Mutating a nanobody against pyrroloquinoline-quinone synthase

The target is a bacterial pyrroloquinoline-quinone synthase: MPTKRCEVSLSQSVFEKKILNLEKYYHIHHPFNQLMNDGQLTRQQIQQWVINRFYYQVNIPVKDAAILSNCPLREIRREWVKRIIEHDGDVINPGGIEAWLTLGEACGLTRNLLWSMKYVLPGVRFAVDAYIQFTRTHPWQAAVCSSLTELFAPEIHRQRLTNWPIHYPWMDLNALAYFRCRLNQINHHVKKGLQWTLENFQTHEQQTQALAILKFKLEILWSISDSLYLAYVLGHPPITFSKDDT

The starting binder is a nanobody of 126 residues: EVQLVESGGGVVQPGGSLRLSCAASGFKYKNLPMYWYRQAAGIERELIASISRNGRPYYVDSVKGRFTISRDNSENTMYLQMNSLRAEDTGLYYCAKLEIVSSSGGSGYPEAIKVWGQGTLVTVSS

In silico complex, binder last:
Amino acid sequence: MPTKRCEVSLSQSVFEKKILNLEKYYHIHHPFNQLMNDGQLTRQQIQQWVINRFYYQVNIPVKDAAILSNCPLREIRREWVKRIIEHDGDVINPGGIEAWLTLGEACGLTRNLLWSMKYVLPGVRFAVDAYIQFTRTHPWQAAVCSSLTELFAPEIHRQRLTNWPIHYPWMDLNALAYFRCRLNQINHHVKKGLQWTLENFQTHEQQTQALAILKFKLEILWSISDSLYLAYVLGHPPITFSKDDT
Amino acid sequence: EVQLVESGGGVVQPGGSLRLSCAASGFKYKNLPMYWYRQAAGIERELIASISRNGRPYYVDSVKGRFTISRDNSENTMYLQMNSLRAEDTGLYYCAKLEIVSSSGGSGYPEAIKVWGQGTLVTVSS
Repeated sequence: MPTKRCEVSLSQSVFEKKILNLEKYYHIHHPFNQLMNDGQLTRQQIQQWVINRFYYQVNIPVKDAAILSNCPLREIRREWVKRIIEHDGDVINPGGIEAWLTLGEACGLTRNLLWSMKYVLPGVRFAVDAYIQFTRTHPWQAAVCSSLTELFAPEIHRQRLTNWPIHYPWMDLNALAYFRCRLNQINHHVKKGLQWTLENFQTHEQQTQALAILKFKLEILWSISDSLYLAYVLGHPPITFSKDDT
Repeated sequence: EVQLVESGGGVVQPGGSLRLSCAASGFKYKNLPMYWYRQAAGIERELIASISRNGRPYYVDSVKGRFTISRDNSENTMYLQMNSLRAEDTGLYYCAKLEIVSSSGGSGYPEAIKVWGQGTLVTVSS
């Protein structure tokens, strides 16, 4: 290859627009999510979604701790630690993991079943574990960038708050507290994360890396939905997954 | 103004039947889910049956096979046919209906709440 040209970086406004254009890959568009919002899932399919997403949910503080561990900057750590508290809870607020457990109970699941991880699909475990490993092995700037898929999350939570009560009236409205809390929490976090991403990814090569990092996280989220769709909508669970263990 | 009025409660012997009615008015969306709750003395309200916007019923195990929920969207009325009544069915029966309102949070998103009736008393005793 001849001498590589010096690539001109995108302006921050153009770079931000390219980040926002990745919304088309967000798992809100996944067929599993569309079935959920249209009232087409059975109670059992919702239970399996709650079980499998719980693995992702309990690992949110784990991945945030990896980001904190890799970040030498106290001011960023002071903001980022709030994410751990939001999910693990404190003396004032029980946290997002507790809200997810309440959702599980409203679906007819027990807390023991959820904590057992017994029924987490291999594809879900692979996707979540790959993301955790990414946050442990990459610079904190890359992991902060990957969290910007939250830019697209408010609409998925709004859809659930509106559509679940309409289509799944057997569920207590208080069970939707997780979605309500996330909708209120996300704006602050994404503003900070976007600012830090724009500041830390300024060269063309860095901006290309940031978009690739975001696509990787979008693929993680999509893969969770793919695993659920294959197993419980198409009826092709992994061969190692025994129904006798349900 | 949104209103729910229950009727049809009363005193009945074990094994008997009652039919409860809930007339709803003032709602923007007539086809949203409706619910029957029961509150026994000293106990929290419990969901016993609901009916989705598509007419799908749900029943808790303790009433399944004995109770039938239905709705008449043209009259904006919901019914609960209660058969084979037992002493443990005694309580205050509430109608509820879903309403979509503006969020109380800072984001302005739509939120679902339940609007409640005043309740109708059912007593099952010999």

The site lies on target helices and a loop between R158 and L183. Binder loops CDR1 and CDR2 gather around target I166, P169 and W170, while CDR3 reaches target R158, L161, P165, I166, L173, R180 and L183. Numbering runs sequentially along each chain and follows no antibody scheme.

Nothing here is measured in a lab: the structures and the effects of mutations are all computed predictions. Each variant is built on and compared with the working design, the best so far, which is initially the starting nanobody.

Problem. Binder Y35 in CDR1 rests on target P169, while binder R56 in CDR2 has no consistent partner. Does Y to V at position 35, with R to S at position 56, strengthen the binder's predicted hold?

Solution. No, predicted binding gets much weaker, and the variant cannot be placed reliably on the target. Aromatic rings stack well against proline, so valine may be too short to replace the tyrosine, but either mutation could be responsible.

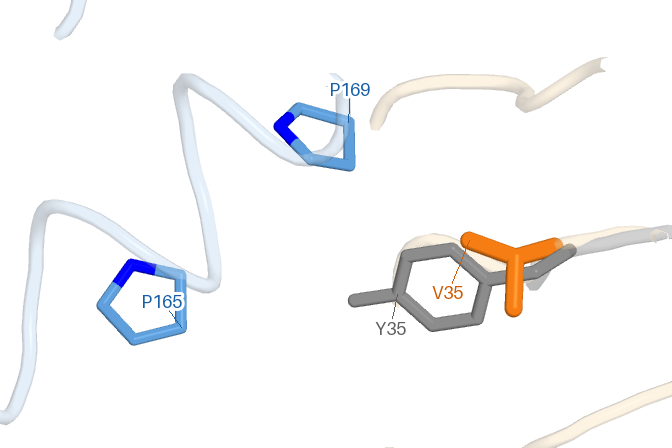
Y to V at binder position 35 is overlaid on the working design's pose near target P165 and P169, with the old side chain gray, the new one orange and target residues blue. In every panel, a dashed line is a polar contact in that particular model; the text goes by what most predictions agree on, which may be fewer bonds.

Problem. Binder L32 in CDR1 lies against target I166. What would you expect from L to V at position 32?

Solution. Expect much weaker binding. No dependable pose emerges to show new contacts. Valine is still hydrophobic but one carbon shorter, so it probably struggles to reach the isoleucine.

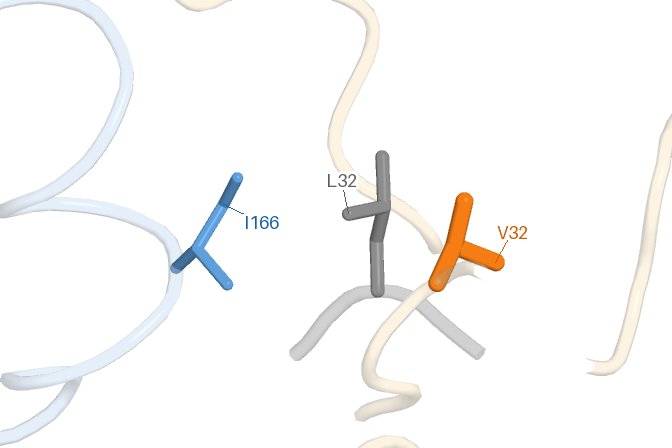
L to V at binder position 32 is shown with target I166.

Problem. In CDR2, binder S52 touches target P169, and binder Y58 leans on target W170. Tell me whether S to Y at position 52, with Y to D at position 58, affects binding.

Solution. It seems to: predicted binding weakens sharply, and the pose becomes uncertain. Tyrosine may crowd the serine's small space, while aspartate offers the tryptophan a charge in place of a ring. The two effects cannot be separated here.

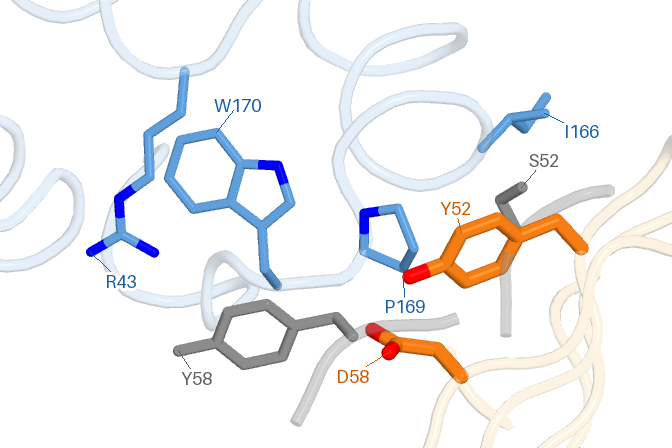
S to Y at binder position 52 and Y to D at position 58 appear with target R43, I166, P169 and W170.

Problem. Binder P33 in CDR1 nestles against target I166 and P169, while binder G105 in CDR3 makes no lasting contact. Does P to W at position 33, with G to S at position 105, weaken or strengthen binding?

Solution. The pair greatly weakens predicted binding and leaves no trustworthy pose. A bulky tryptophan may not fit where the compact proline sits, though losing a flexible glycine could also matter.

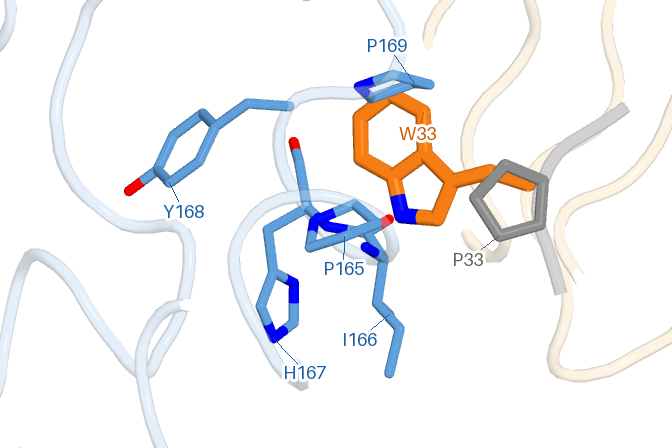
P to W at binder position 33 is overlaid on the working design's pose beside target P165, I166, H167, Y168 and P169.

Problem. Binder Y58, which contacts target W170, now changes alone. Does Y to K at position 58 represent an improvement in binding?

Solution. No, it is a large predicted regression, with the binder's placement unresolved. Lysine lacks a flat face to offer the tryptophan and may be repelled by nearby target R43. Both variants that remove this ring fare badly, which suggests that the ring matters.

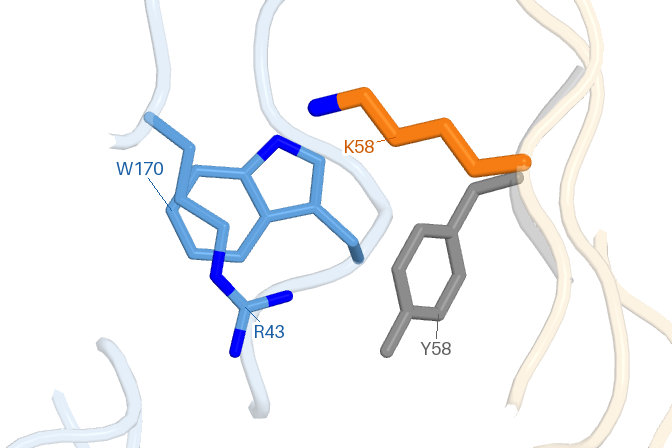
Y to K at binder position 58 is overlaid on the working design's pose near target R43 and W170.

Problem. Binder L32 sits against target I166. Is L to W at position 32 likely to make the binder stickier?

Solution. No, it is predicted to be less sticky, though the loss is milder than with valine. Its contacts cannot be read with confidence. Since a smaller and a larger hydrophobic residue both lose, leucine's size and shape seem to suit this spot.

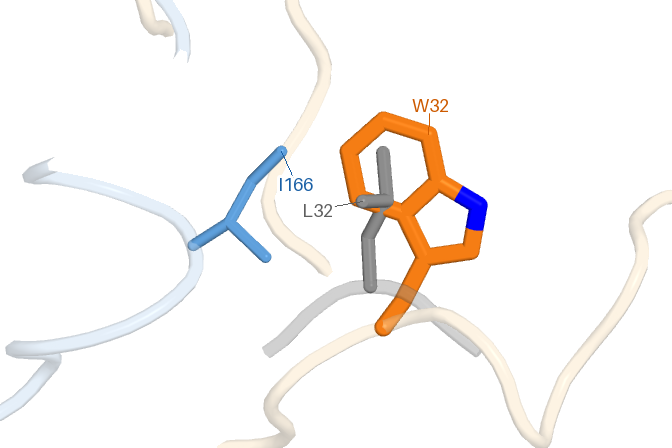
L to W at binder position 32 is shown with target I166.

Problem. Binder I100 in CDR3 has no regular contact with the target. Does I to L at position 100 strengthen how the binder holds on?

Solution. Yes, it strengthens predicted binding, and L100 enters the working design. The leucine only grazes target I166, which hardly explains the gain. Moving the side chain's branch away from the backbone may help the loop settle.

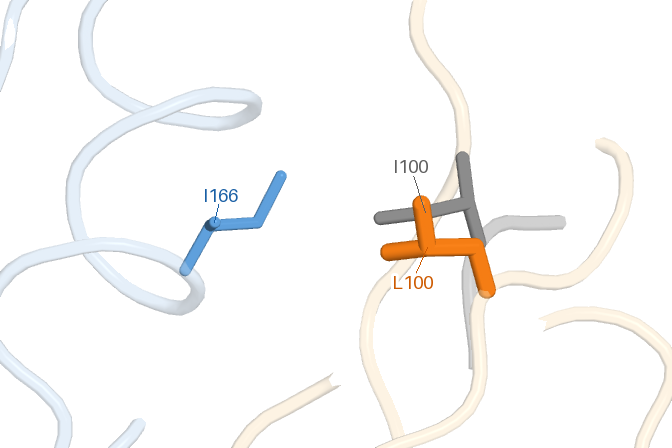
I to L at binder position 100 is shown with target I166.

Problem. Binder R53 in CDR2 lies along target I166. What would you expect if R to V at position 53 were applied to the working design?

Solution. Expect far weaker binding, with no clear pose. Arginine has a long hydrocarbon stem beneath its charged tip, and that stem may cover the isoleucine in a way that short, branched valine cannot.

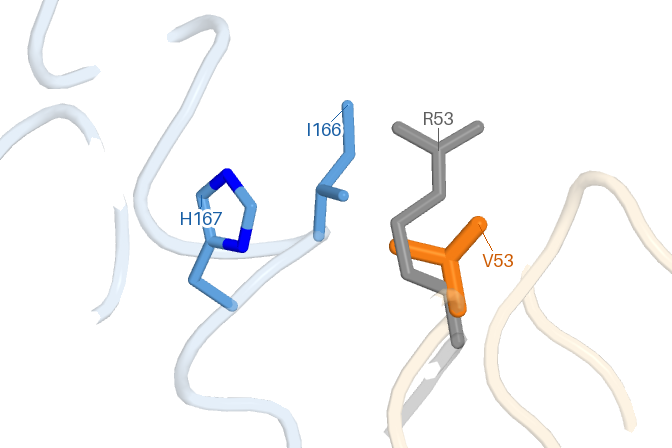
R to V at binder position 53 is shown with target I166 and H167.

Problem. Binder G108 in CDR3 just brushes target R158. Tell me whether G to F at position 108 affects binding.

Solution. It seems to: modelled binding weakens greatly, and no settled arrangement is found. Glycine permits backbone turns that other residues resist, so phenylalanine may distort the loop or simply lack room.

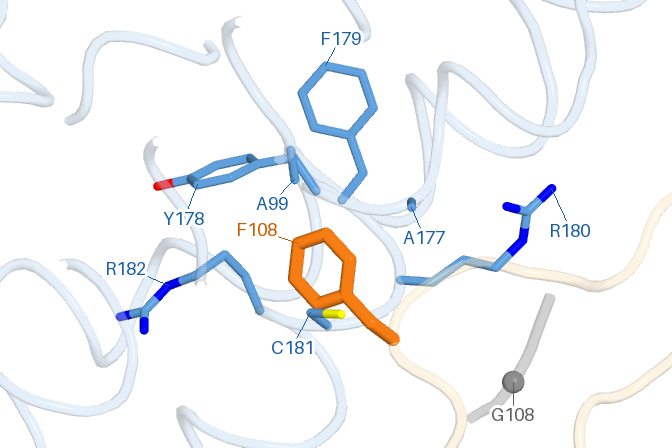
G to F at binder position 108 is overlaid on the working design's pose with target A99 and A177 through R182.

Problem. Binder R53 rests on target I166, and in the present working design binder R56 hydrogen bonds to the backbone of target G39 and H167. Does R to Y at position 53, with R to T at position 56, weaken or strengthen binding?

Solution. It weakens predicted binding severely, leaving the pose in doubt. Threonine is probably too short to keep those hydrogen bonds, and tyrosine, like valine, may be a poor substitute for a flexible stem at 53. Neither mutation can be blamed alone.

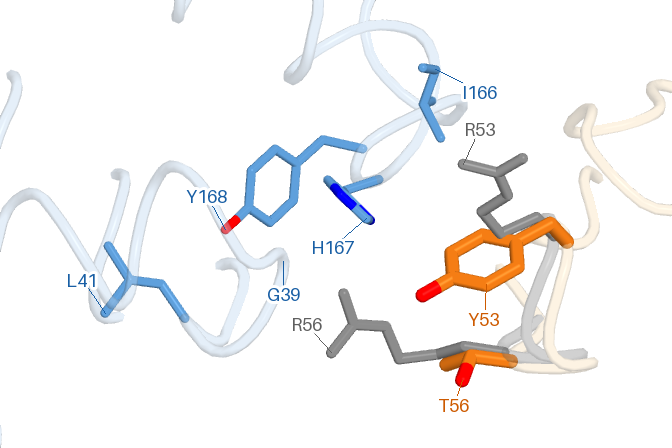
R to Y at binder position 53 and R to T at position 56 are overlaid on the working design's pose with target G39, L41, I166, H167 and Y168.

Problem. Binder Y109 in CDR3 fits against target R158, L161 and L183. Does the variant with Y to W at position 109 represent an improvement?

Solution. No, the prediction is a steep regression without a reliable pose. The side chain stays aromatic, so the likely trouble is the larger double ring, although the lost hydroxyl could contribute.

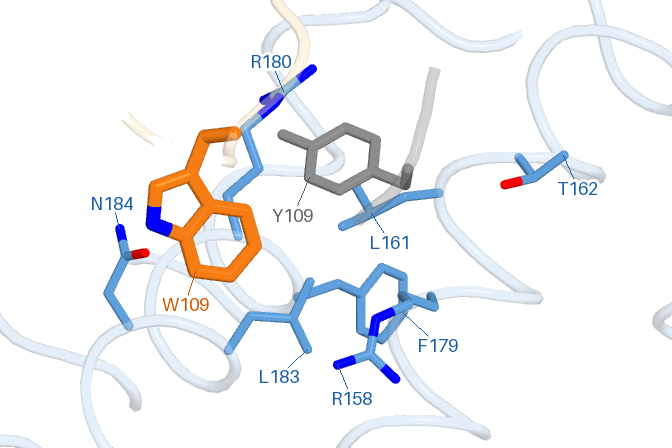
Y to W at binder position 109 is overlaid on the working design's pose among target R158, L161, T162, F179, R180, L183 and N184.

Problem. In CDR3, binder E99 has no stable target contact, and binder S107 hydrogen bonds through its backbone to target R158. Is E to R at position 99, with S to Y at position 107, likely to make the binder stickier?

Solution. Yes, it is predicted to be stickier, and both mutations join the working design. Binder Y107 keeps the backbone bond and adds packing against target N184, while binder R99 still finds no steady partner. Elsewhere, binder R53 gains a backbone-to-backbone hydrogen bond with target I166, and binder Y58 loses a hydrogen bond to target R43. The added ring surface is a plausible cause, but the charge reversal at 99 may share the credit.

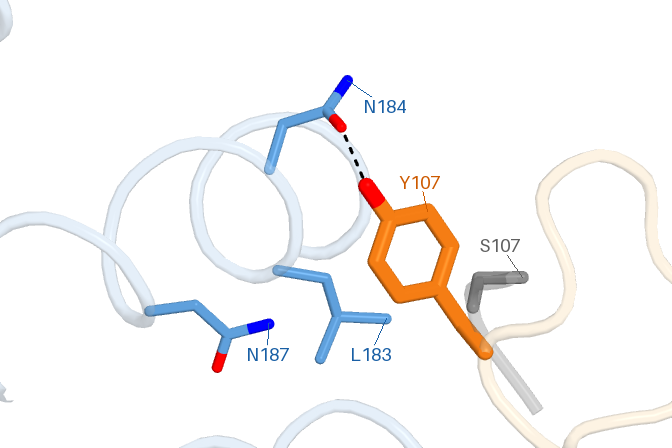
S to Y at binder position 107 is shown with target L183, N184 and N187.

Problem. Binder L100 lightly touches target I166, while binder Y107 bonds to target R158 and lies against target N184. Does L to V at position 100, with Y to P at position 107, strengthen the binder's hold?

Solution. No, computed binding gets much weaker, and the new contacts are unclear. Proline removes the aromatic ring and constrains a backbone that makes a hydrogen bond. Valine restores branching near the backbone, as in the earlier isoleucine. Either could unsettle CDR3.

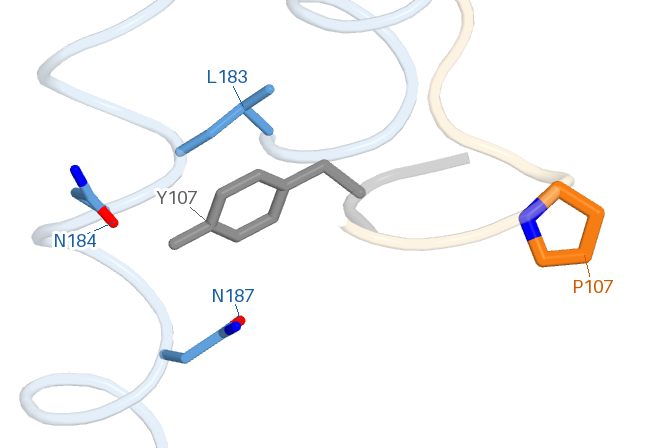
Y to P at binder position 107 is overlaid on the working design's pose near target L183, N184 and N187.

Problem. Binder P33 meets target I166 and P169, and binder N54 in CDR2 skims target D38, Q40 and H167. What would you expect from P to M at position 33, with N to S at position 54?

Solution. Expect much weaker binding, with no convincing placement on the target. Both variants that replace this proline with something larger lose heavily, which hints that its compact, rigid ring is needed. Each carries a second mutation, however, so the case remains open.

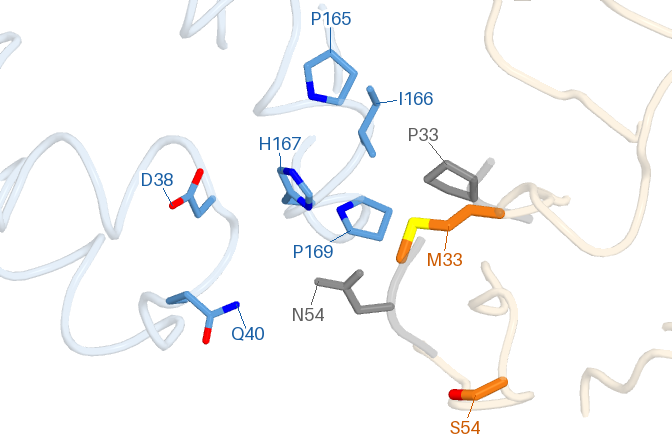
P to M at binder position 33 and N to S at position 54 appear with target D38, Q40, P165, I166, H167 and P169.

Problem. Binder Y29 in CDR1 makes no persistent contact with the target. Tell me whether Y to D at position 29 affects binding.

Solution. It seems to: predicted binding improves, and D29 is kept. The aspartate makes no persistent contact either, so the contacts do not explain the gain. An indirect effect on loop shape or charge is possible.

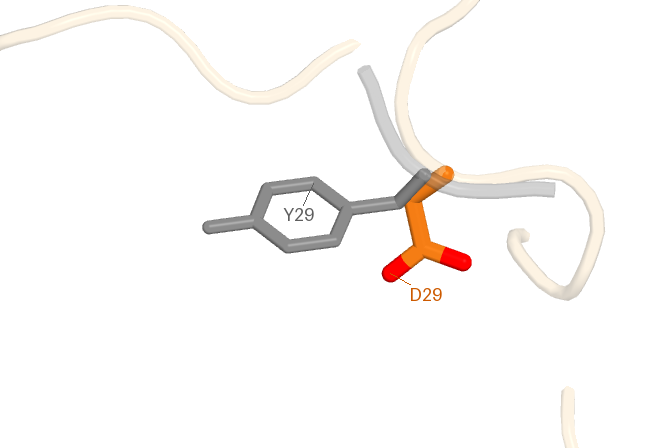
Y to D at binder position 29 is shown, with no target residue close enough to draw.

The best design overall carries Y to D at position 29, E to R at position 99, I to L at position 100 and S to Y at position 107. It is predicted to bind far better than the start, and its interface is modelled with confidence.

Its sequence is: EVQLVESGGGVVQPGGSLRLSCAASGFKDKNLPMYWYRQAAGIERELIASISRNGRPYYVDSVKGRFTISRDNSENTMYLQMNSLRAEDTGLYYCAKLRLVSSSGGYGYPEAIKVWGQGTLVTVSS

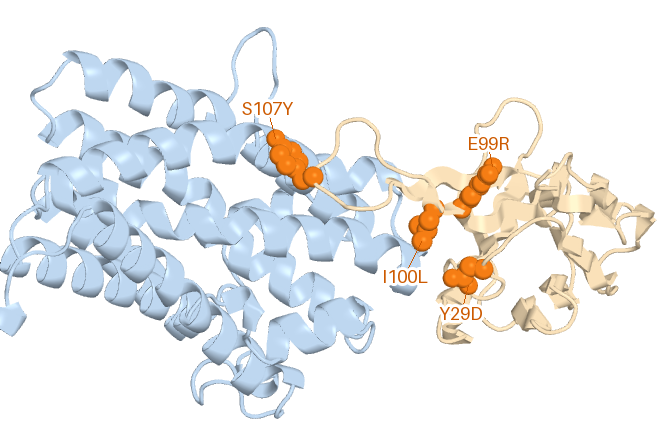
The whole final complex has the target in pale blue, the binder in pale orange and the side chains that differ from the start as orange spheres.

The predictions favor a binder that closely covers the target's hydrophobic stretch of P165, I166, P169, W170 and L173. Compact binder residues P33, S50 and S52 surround target P169 together with the ring of binder Y35. Binder L47 and the aromatic Y58 meet target W170, while binder L98, A112 and K114 between them cover target P165, I166 and L173. Long arginines appear to suit CDR2, where binder R53 packs against and bonds to target I166, and binder R56 reaches the backbone of target G39 and L41.

In CDR3, the predictions favor leucine at 100, glycine at 108 and tyrosine at 109, the last lying against target L161 and L183, with binder P110 on target T162. They also favor tyrosine at 107, which bonds through its backbone to target R158 and covers target L183 and N184, though its gain is seen only together with arginine at 99.

They disfavor resizing binder L32, shortening R53, putting a charge in place of Y58 and adding bulk at 108 or 109. Less certainly, because the mutations come in pairs, they disfavor replacing binder P33, Y35, S52 or R56, or placing proline at 107. Every predicted gain comes from positions whose side chains have little or no hold on the target beforehand, so the favored course is to preserve the packed core and vary its edges.